# Mutating a nanobody against a DUF6794 domain-containing protein

Target, a DUF6794 domain-containing protein from Chlorobiaceae: MPKKSHWPKTIKNATERIIAQMSEEDKRTLRGTNKEELAKFNFGMGVYIRNKFGLFDGNEALMKACALSQHGEIYNIFYGDDPDSAAGVIIEAVWKELKSAA

Starting nanobody (numbered sequentially, not by an antibody scheme): QVQLVESGGGLVQAGDSLRLACAASGITISDYGVGWFRQAPGKEREYIARIARVDGATYYADSVKGRYTISRDNAKNTAYLQMNSLKPEDTANYYCAATPSFLGSTSAKDYKYWGQGTQVTVSS

The two are predicted to dock like this:
Amino acid sequence: MPKKSHWPKTIKNATERIIAQMSEEDKRTLRGTNKEELAKFNFGMGVYIRNKFGLFDGNEALMKACALSQHGEIYNIFYGDDPDSAAGVIIEAVWKELKSAA
Amino acid sequence: QVQLVESGGGLVQAGDSLRLACAASGITISDYGVGWFRQAPGKEREYIARIARVDGATYYADSVKGRYTISRDNAKNTAYLQMNSLKPEDTANYYCAATPSFLGSTSAKDYKYWGQGTQVTVSS
Repeated sequence: MPKKSHWPKTIKNATERIIAQMSEEDKRTLRGTNKEELAKFNFGMGVYIRNKFGLFDGNEALMKACALSQHGEIYNIFYGDDPDSAAGVIIEAVWKELKSAA
Repeated sequence: QVQLVESGGGLVQAGDSLRLACAASGITISDYGVGWFRQAPGKEREYIARIARVDGATYYADSVKGRYTISRDNAKNTAYLQMNSLKPEDTANYYCAATPSFLGSTSAKDYKYWGQGTQVTVSS
């Protein structure tokens, strides 16, 4: 059972936690995935992100960070309401981190 | 040498239940994500269920949601698929598959180890 005080509050912290779960083979797989194909992980890694990071349970800080990262300040009316989009932002952030660190 | 061996298939009537087992050797099944797939004659292999490696979260294809339950018994190194309210369209060869990957995928190509399959036939 994830505790609220342990949820990552920033995209950076969320990314770090996801990468810590990944083997070297997982990192290679994600690096080799085209951006357009990242959606195939929505019902695996995306489910983990939504459940463990409290995106349905009130992690407003991370939800806001994802909304701002994707759409800037004018999009703040959507933060907190779209956990699926937020999970997608985090998956892409992990993907970008792994490609730049190669 | 890694082996996954499915068992529990057979011929049943519509509405019946079956429990499939996937006994693993050469790996510790709790370190793996486990998926179940099925293939009817002349059709492509279909994803039906998985249990995640890290948190044990389950996911089901819409065609079986509410009727099937995937589980894992780490002490027996075995995964299970409980199938209830079976229908003739559930007739297929059922395969378990395992992956060490955290990523989780519904694509068969992303699973490293495969069993040989067990046949389930559901008569009307």

All structures were computer models of binder and target, and all binding outcomes were predictions, not measurements.

## Step 1: p.Asp55Pro + p.Tyr59His + p.Pro100Gly + p.Gly104Leu

These mutations spanned the binder's CDR2 and CDR3 loops, whose contacts were unknown because the starting design could not be placed reliably. The predicted outcome for target engagement was a loss. Placement remained uncertain, leaving no structural explanation.

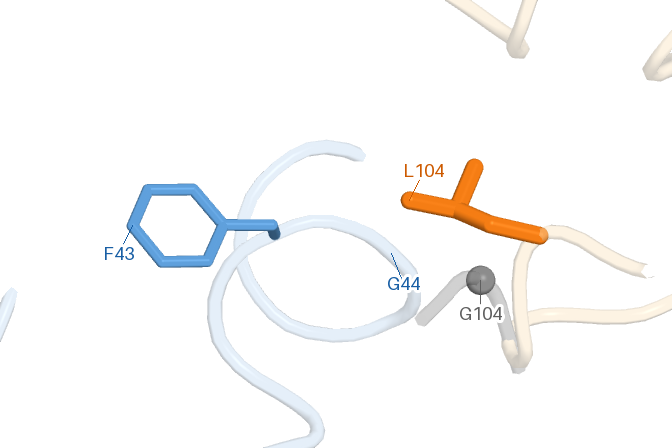
Binder p.Gly104Leu near target Phe43 and Gly44, with the old side chain gray, the new orange and target residues blue. The close-ups each come from a single predicted structure, whose polar contacts are dashed; some don't hold up in repeat predictions, and the text doesn't count them.

## Step 2: p.Leu103Asn

Leu103, in CDR3, likewise had no established partners. Making it polar was likely a setback. The variant also lacked a dependable pose, so the starting design remained the parent sequence.

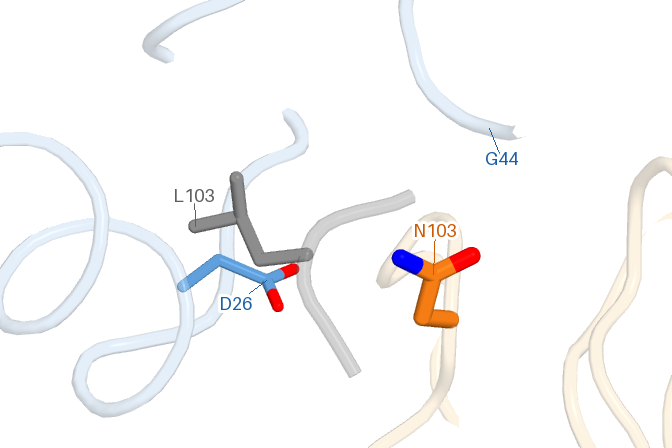
Binder p.Leu103Asn near target Asp26 and Gly44, with the old binder overlaid on the new pose.

## Step 3: p.Ala52Tyr + p.Val54Gly + p.Ala57Ile + p.Phe102Ile

Three CDR2 residues and one in CDR3 changed, none with known contacts. As a result, predicted affinity increased greatly, and this variant became the parent sequence.

A credible complex emerged. Binder Tyr52 hydrogen-bonded to the target's Gly44 backbone and lay against its Tyr48. Ile57 packed against target Tyr48 and Lys52, while Gly54 only grazed target Gln21. Ile102 met target Met22 and Tyr48, its backbone hydrogen-bonding to target Asp26 and Met45. Together, the mutations probably improved the fit against the target's helices.

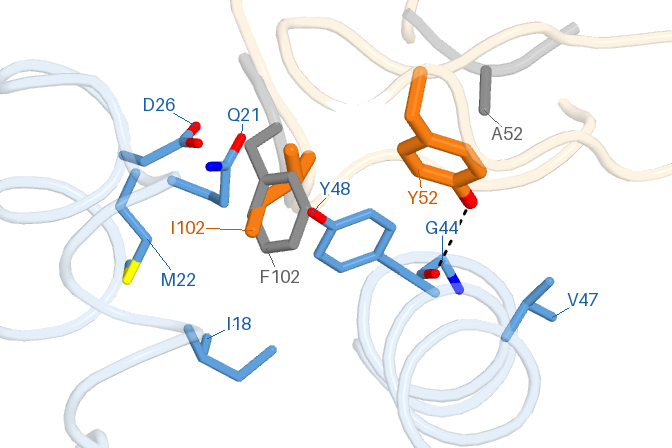
Binder p.Phe102Ile + p.Ala52Tyr with target Met22, Asp26, Gly44 and Tyr48.

## Step 4: p.Tyr52Met + p.Ile102Tyr

Both original binder residues rested on target Tyr48 and made hydrogen bonds nearby. Relative to the parent sequence, predicted affinity fell sharply. No reliable pose survived; losing one aromatic ring, adding another, or both could have spoiled the fit.

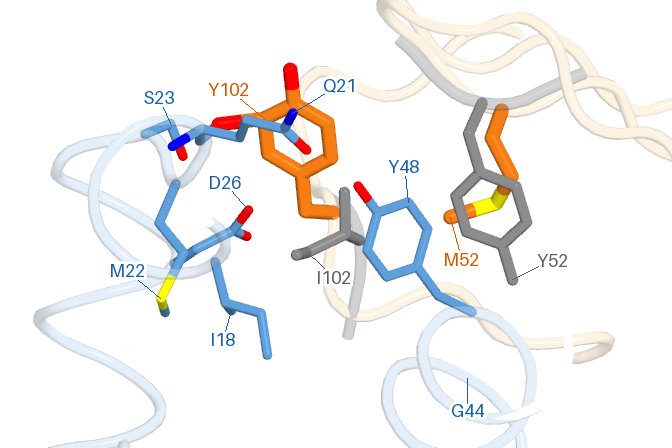
Binder p.Ile102Tyr + p.Tyr52Met with target Met22, Gly44 and Tyr48.

## Step 5: p.Ile57Ala

Binder Ile57 lay against target Tyr48 and Lys52. The modeled outcome of trimming it was a large loss. The binder could no longer be placed confidently, suggesting that a methyl group covered too little of the tyrosine ring and lysine's hydrocarbon stem.

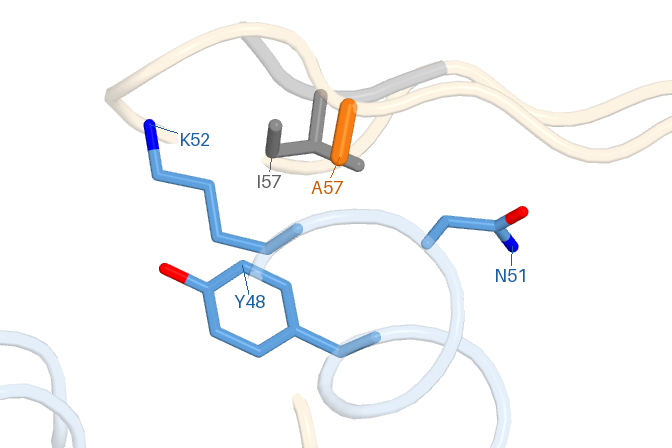
Binder p.Ile57Ala with target Tyr48, Asn51 and Lys52.

## Step 6: p.Tyr52Ser + p.Ile57Val + p.Gly104Asn + p.Ser105Ile

Binder Tyr52 and Ile57 shared target Tyr48; in CDR3, Gly104 brushed target Gly44 and Met45, and Ser105 met target Phe43. This combination was likely a setback.

Ser52 still touched target Tyr48 but lost the hydrogen bond, and Val57 touched target Asn51 and Lys52 but not Tyr48. Asn104 made only glancing contacts, and Ile105 met target Gly44. Smaller CDR2 side chains may have outweighed a new backbone hydrogen bond between binder Leu103 and target Met45.

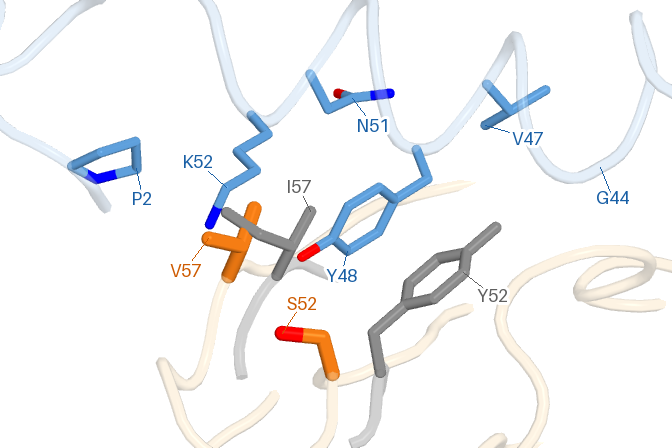
Binder p.Ile57Val + p.Tyr52Ser with target Gly44, Tyr48, Asn51 and Lys52.

## Step 7: p.Gly104Leu + p.Thr106Asp

Binder Gly104 skimmed target Gly44 and Met45, and Thr106 scarcely reached target Phe43. With these mutations, predicted affinity increased, giving a new parent sequence.

Leu104 packed against target Phe41, and Asp106 against target Phe43. Binder Ile102 added contacts with target Gln21 and Met45, and binder Leu103 gained a backbone hydrogen bond to target Asp26. CDR3 apparently sat more snugly, though neither mutation was tested alone.

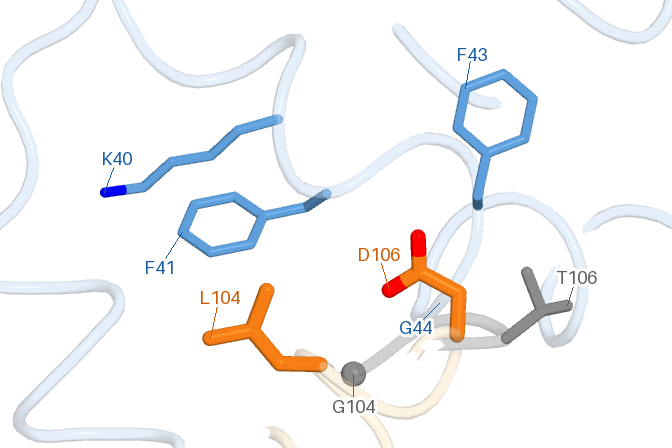
Binder p.Gly104Leu + p.Thr106Asp with target Phe41, Phe43 and Gly44.

## Step 8: p.Ile102Val

Binder Ile102 nestled among target Gln21, Met22, Met45 and Tyr48. Against the parent sequence, computed affinity dropped steeply, and the pose became uncertain. Valine is only one carbon smaller, so this largely hydrophobic site seemed to demand precise filling.

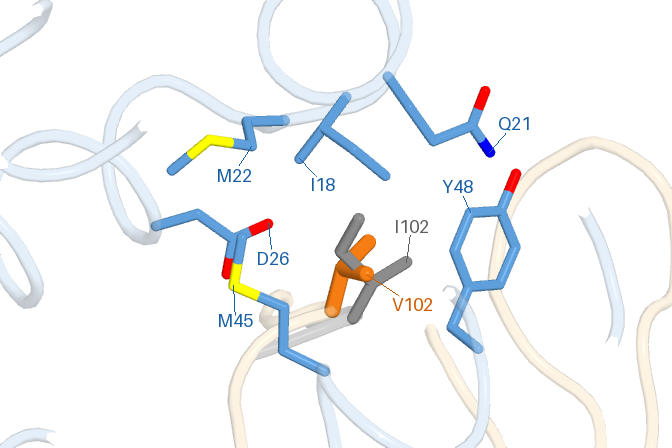
Binder p.Ile102Val with target Gln21, Met22, Met45 and Tyr48.

## Step 9: p.Tyr52Met

Binder Tyr52 hydrogen-bonded to the target's Gly44 backbone and packed against its Val47 and Tyr48. The predicted outcome for engagement was a large loss.

Met52 touched target Gly44 and Val47 without that hydrogen bond. Binder Ile57 gained contact with target Val47, but binder Arg53 lost its bond to target Gln21, and binder Asp55 let go of target Tyr48. The tyrosine may have helped position neighboring CDR2 residues.

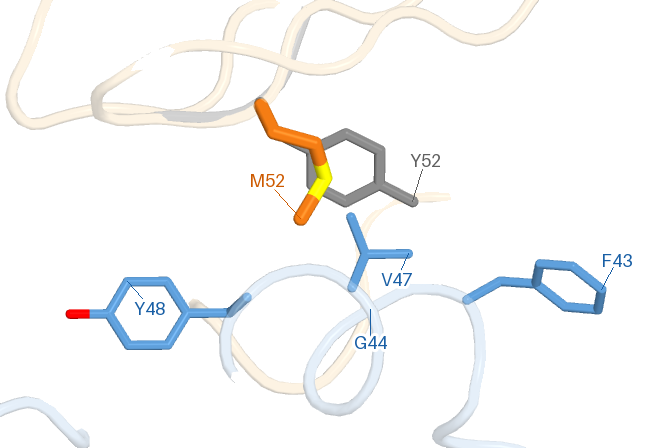
Binder p.Tyr52Met near target Gly44, Val47 and Tyr48, with the old binder overlaid on the new pose.

## Step 10: p.Tyr52Glu + p.Arg53His + p.Pro100Ser + p.Ile102Val

Binder Tyr52 and Arg53 hydrogen-bonded to the target backbone, Pro100 grazed target Ser23 and Asp26, and Ile102 sat beside target Met22. Changing all four was likely a major setback. No trustworthy pose remained, consistent with the earlier result for valine alone.

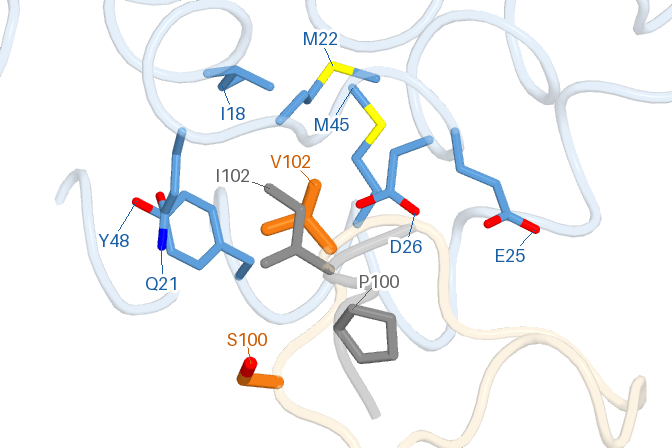
Binder p.Ile102Val + p.Pro100Ser with target Met22, Asp26, Met45 and Tyr48.

## Step 11: p.Tyr52Glu + p.Arg53Thr

Binder Tyr52 and Arg53 bonded to the backbone of target Gly44 and Gln21, respectively. After their replacement, expected affinity decreased greatly, and the complex was poorly defined. Plausibly, charged glutamate suited the surface of target Val47 and Tyr48 badly, while threonine lacked arginine's reach.

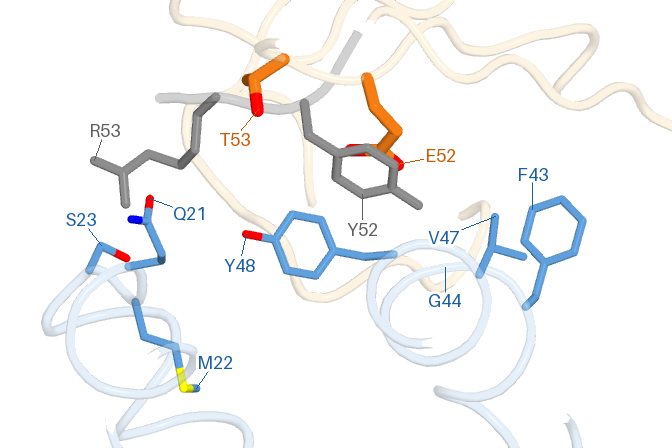
Binder p.Tyr52Glu + p.Arg53Thr with target Gln21, Gly44, Val47 and Tyr48.

## Step 12: p.Tyr52His + p.Pro100Ala

Binder Tyr52 contacted target Gly44, Val47 and Tyr48, while Pro100 lay at the interface's edge. Predicted affinity fell far below that of the parent sequence, with no convincing pose. Histidine may have been too short to replace tyrosine, or losing proline may have loosened CDR3.

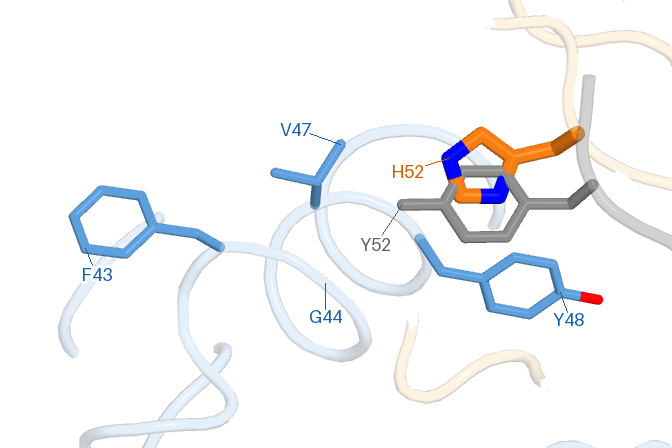
Binder p.Tyr52His with target Gly44, Val47 and Tyr48.

## Step 13: p.Leu103Ile

Binder Leu103 packed against target Asp26, Thr29, Leu30, Phe41 and Met45, with backbone hydrogen bonds to Asp26 and Met45. The predicted outcome was essentially no change, and leucine stayed.

Ile103 kept most contacts but lost target Leu30 and the Asp26 bond. Binder Ile102 lost its packing against target Met45, while binder Tyr52 gained a bond to the target's Tyr48 backbone. Similar size and hydrophobicity probably made the swap tolerable.

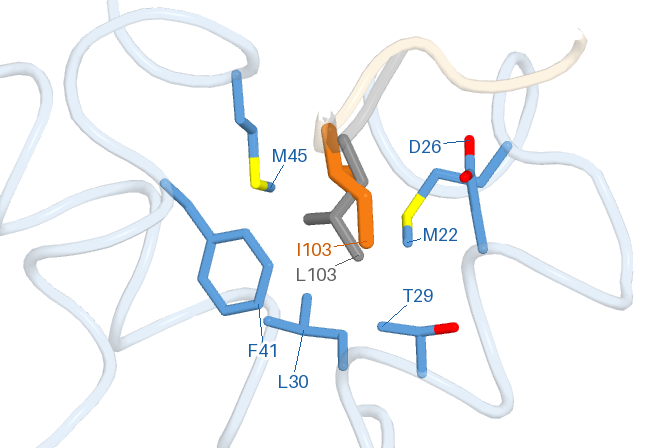
Binder p.Leu103Ile with target Asp26, Thr29, Leu30, Phe41 and Met45.

## Step 14: p.Ser105Leu

Binder Ser105 made only faint contact with target Gly44. Leucine here was likely an improvement, and it joined the parent sequence.

Leu105 packed against that glycine, and binder Tyr52 gained a hydrogen bond to the target's Tyr48 backbone. Glycine leaves a helix surface exposed, which a larger nonpolar side chain could cover. Isoleucine had reached it too in step 6, where other mutations obscured its effect.

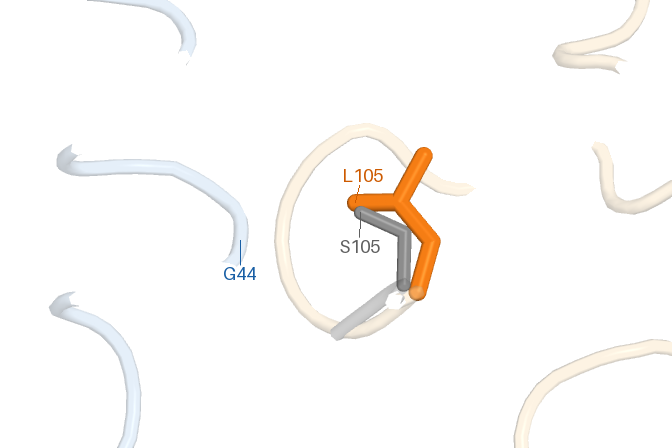
Binder p.Ser105Leu with target Gly44.

## Step 15: p.Arg50Phe + p.Asp55Phe + p.Ser101Ile + p.Leu104Asn

Binder Arg50, Asp55 and Ser101 hydrogen-bonded to target Phe43, Tyr48 and Asp26, respectively. Asp55 also formed a salt bridge with target Lys52, and Leu104 met target Phe41. With all four mutated, modeled affinity plunged and placement became unreliable. Nonpolar side chains could not supply those bonds, and asparagine probably suited the aromatic neighbor poorly.

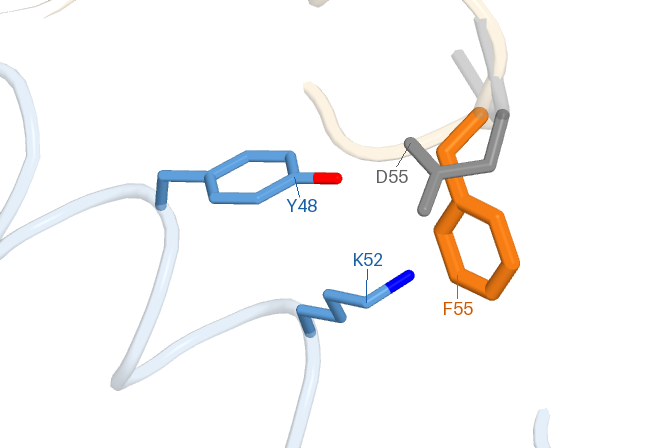
Binder p.Asp55Phe near target Tyr48 and Lys52, with the variant overlaid on the earlier design's pose.

## Step 16: p.Ile102Phe

Binder Ile102 combined packing around target Met22 and Tyr48 with backbone hydrogen bonds to target Asp26 and Met45. Compared with the parent sequence, predicted affinity decreased when phenylalanine returned.

The ring reached target Ile18 and still met Met22, Met45 and Tyr48, but those bonds vanished, and binder Leu103 lost target Leu30. The extra bulk probably displaced the loop.

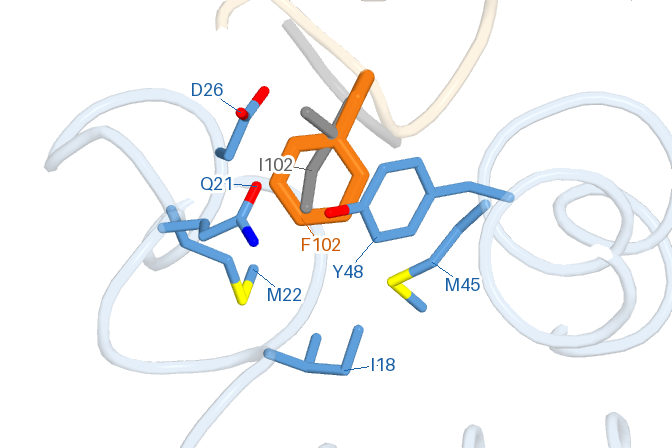
Binder p.Ile102Phe with target Ile18, Met22, Asp26, Met45 and Tyr48.

## Step 17: p.Asp55Leu + p.Pro100Arg + p.Leu104Arg + p.Asp106Ile

Binder Asp55 engaged target Tyr48 and Lys52, Pro100 brushed target Ser23 and Asp26, and Leu104 and Asp106 rested on target Phe41 and Phe43. The computed outcome was a large loss, without a dependable pose. Removing the salt bridge and adding positive charge near target Lys40 were possible causes, neither tested separately.

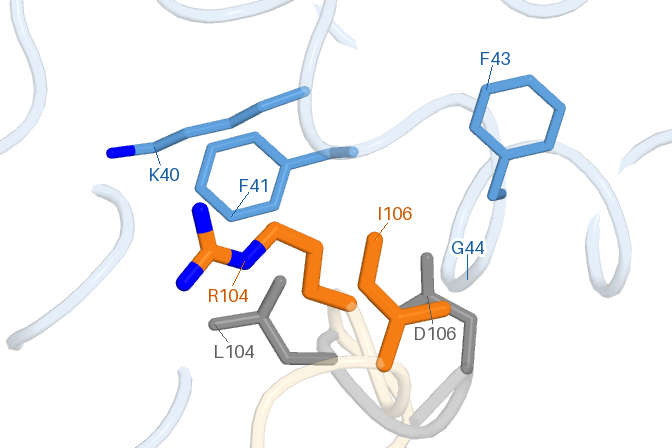
Binder p.Leu104Arg + p.Asp106Ile with target Lys40, Phe41 and Phe43.

## Step 18: p.Leu103His

Binder Leu103 occupied a site lined by target Asp26, Thr29, Leu30, Phe41 and Met45. Histidine was likely a severe setback, and no reliable complex formed in the model. Its polar ring probably fitted poorly among the nonpolar residues, consistent with the results for asparagine and isoleucine.

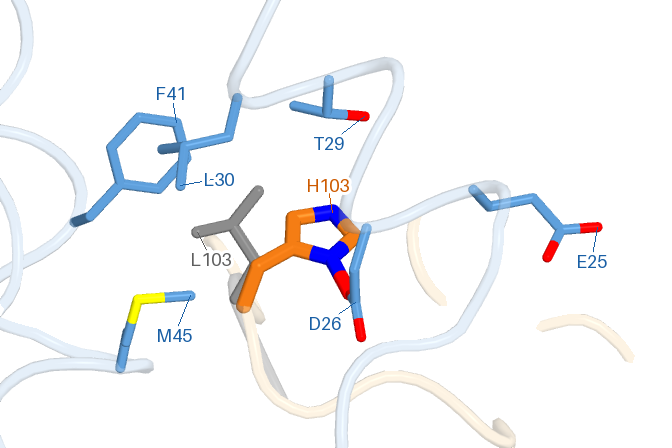
Binder p.Leu103His with target Thr29, Leu30, Phe41 and Met45.

## What the predictions favored

The best design came from step 14 and carried p.Ala52Tyr + p.Val54Gly + p.Ala57Ile + p.Phe102Ile + p.Gly104Leu + p.Ser105Leu + p.Thr106Asp. It had a confidently modeled interface and was predicted to bind far better than the start.

Final sequence: QVQLVESGGGLVQAGDSLRLACAASGITISDYGVGWFRQAPGKEREYIARIYRGDGITYYADSVKGRYTISRDNAKNTAYLQMNSLKPEDTANYYCAATPSILLLDSAKDYKYWGQGTQVTVSS

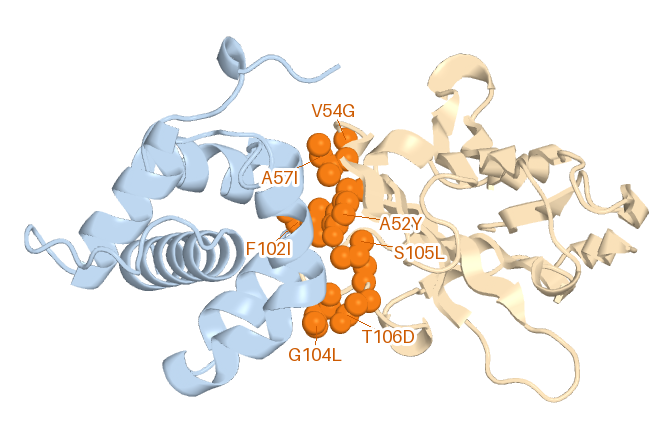
The final complex, with the target pale blue, the binder pale orange and side chains differing from the start as orange spheres.

In CDR3, the predictions favored aliphatic side chains of the right size: isoleucine at 102 between target Met22, Met45 and Tyr48, leucine or isoleucine at 103 beside target Phe41, and leucine at 105 over target Gly44. Leu104 and Asp106, against target Phe41 and Phe43, were supported only as a pair.

In CDR2, they favored Tyr52 and Ile57 around target Tyr48, with the tyrosine also hydrogen-bonding to the target backbone. Binder Arg50, Arg53, Asp55 and, in CDR3, Ser101 supplied polar contacts that appeared worth keeping, although none was mutated alone.

The predictions argued against replacing binder Tyr52, trimming position 57 to alanine, shrinking position 102 or making it aromatic, and putting a polar side chain at 103.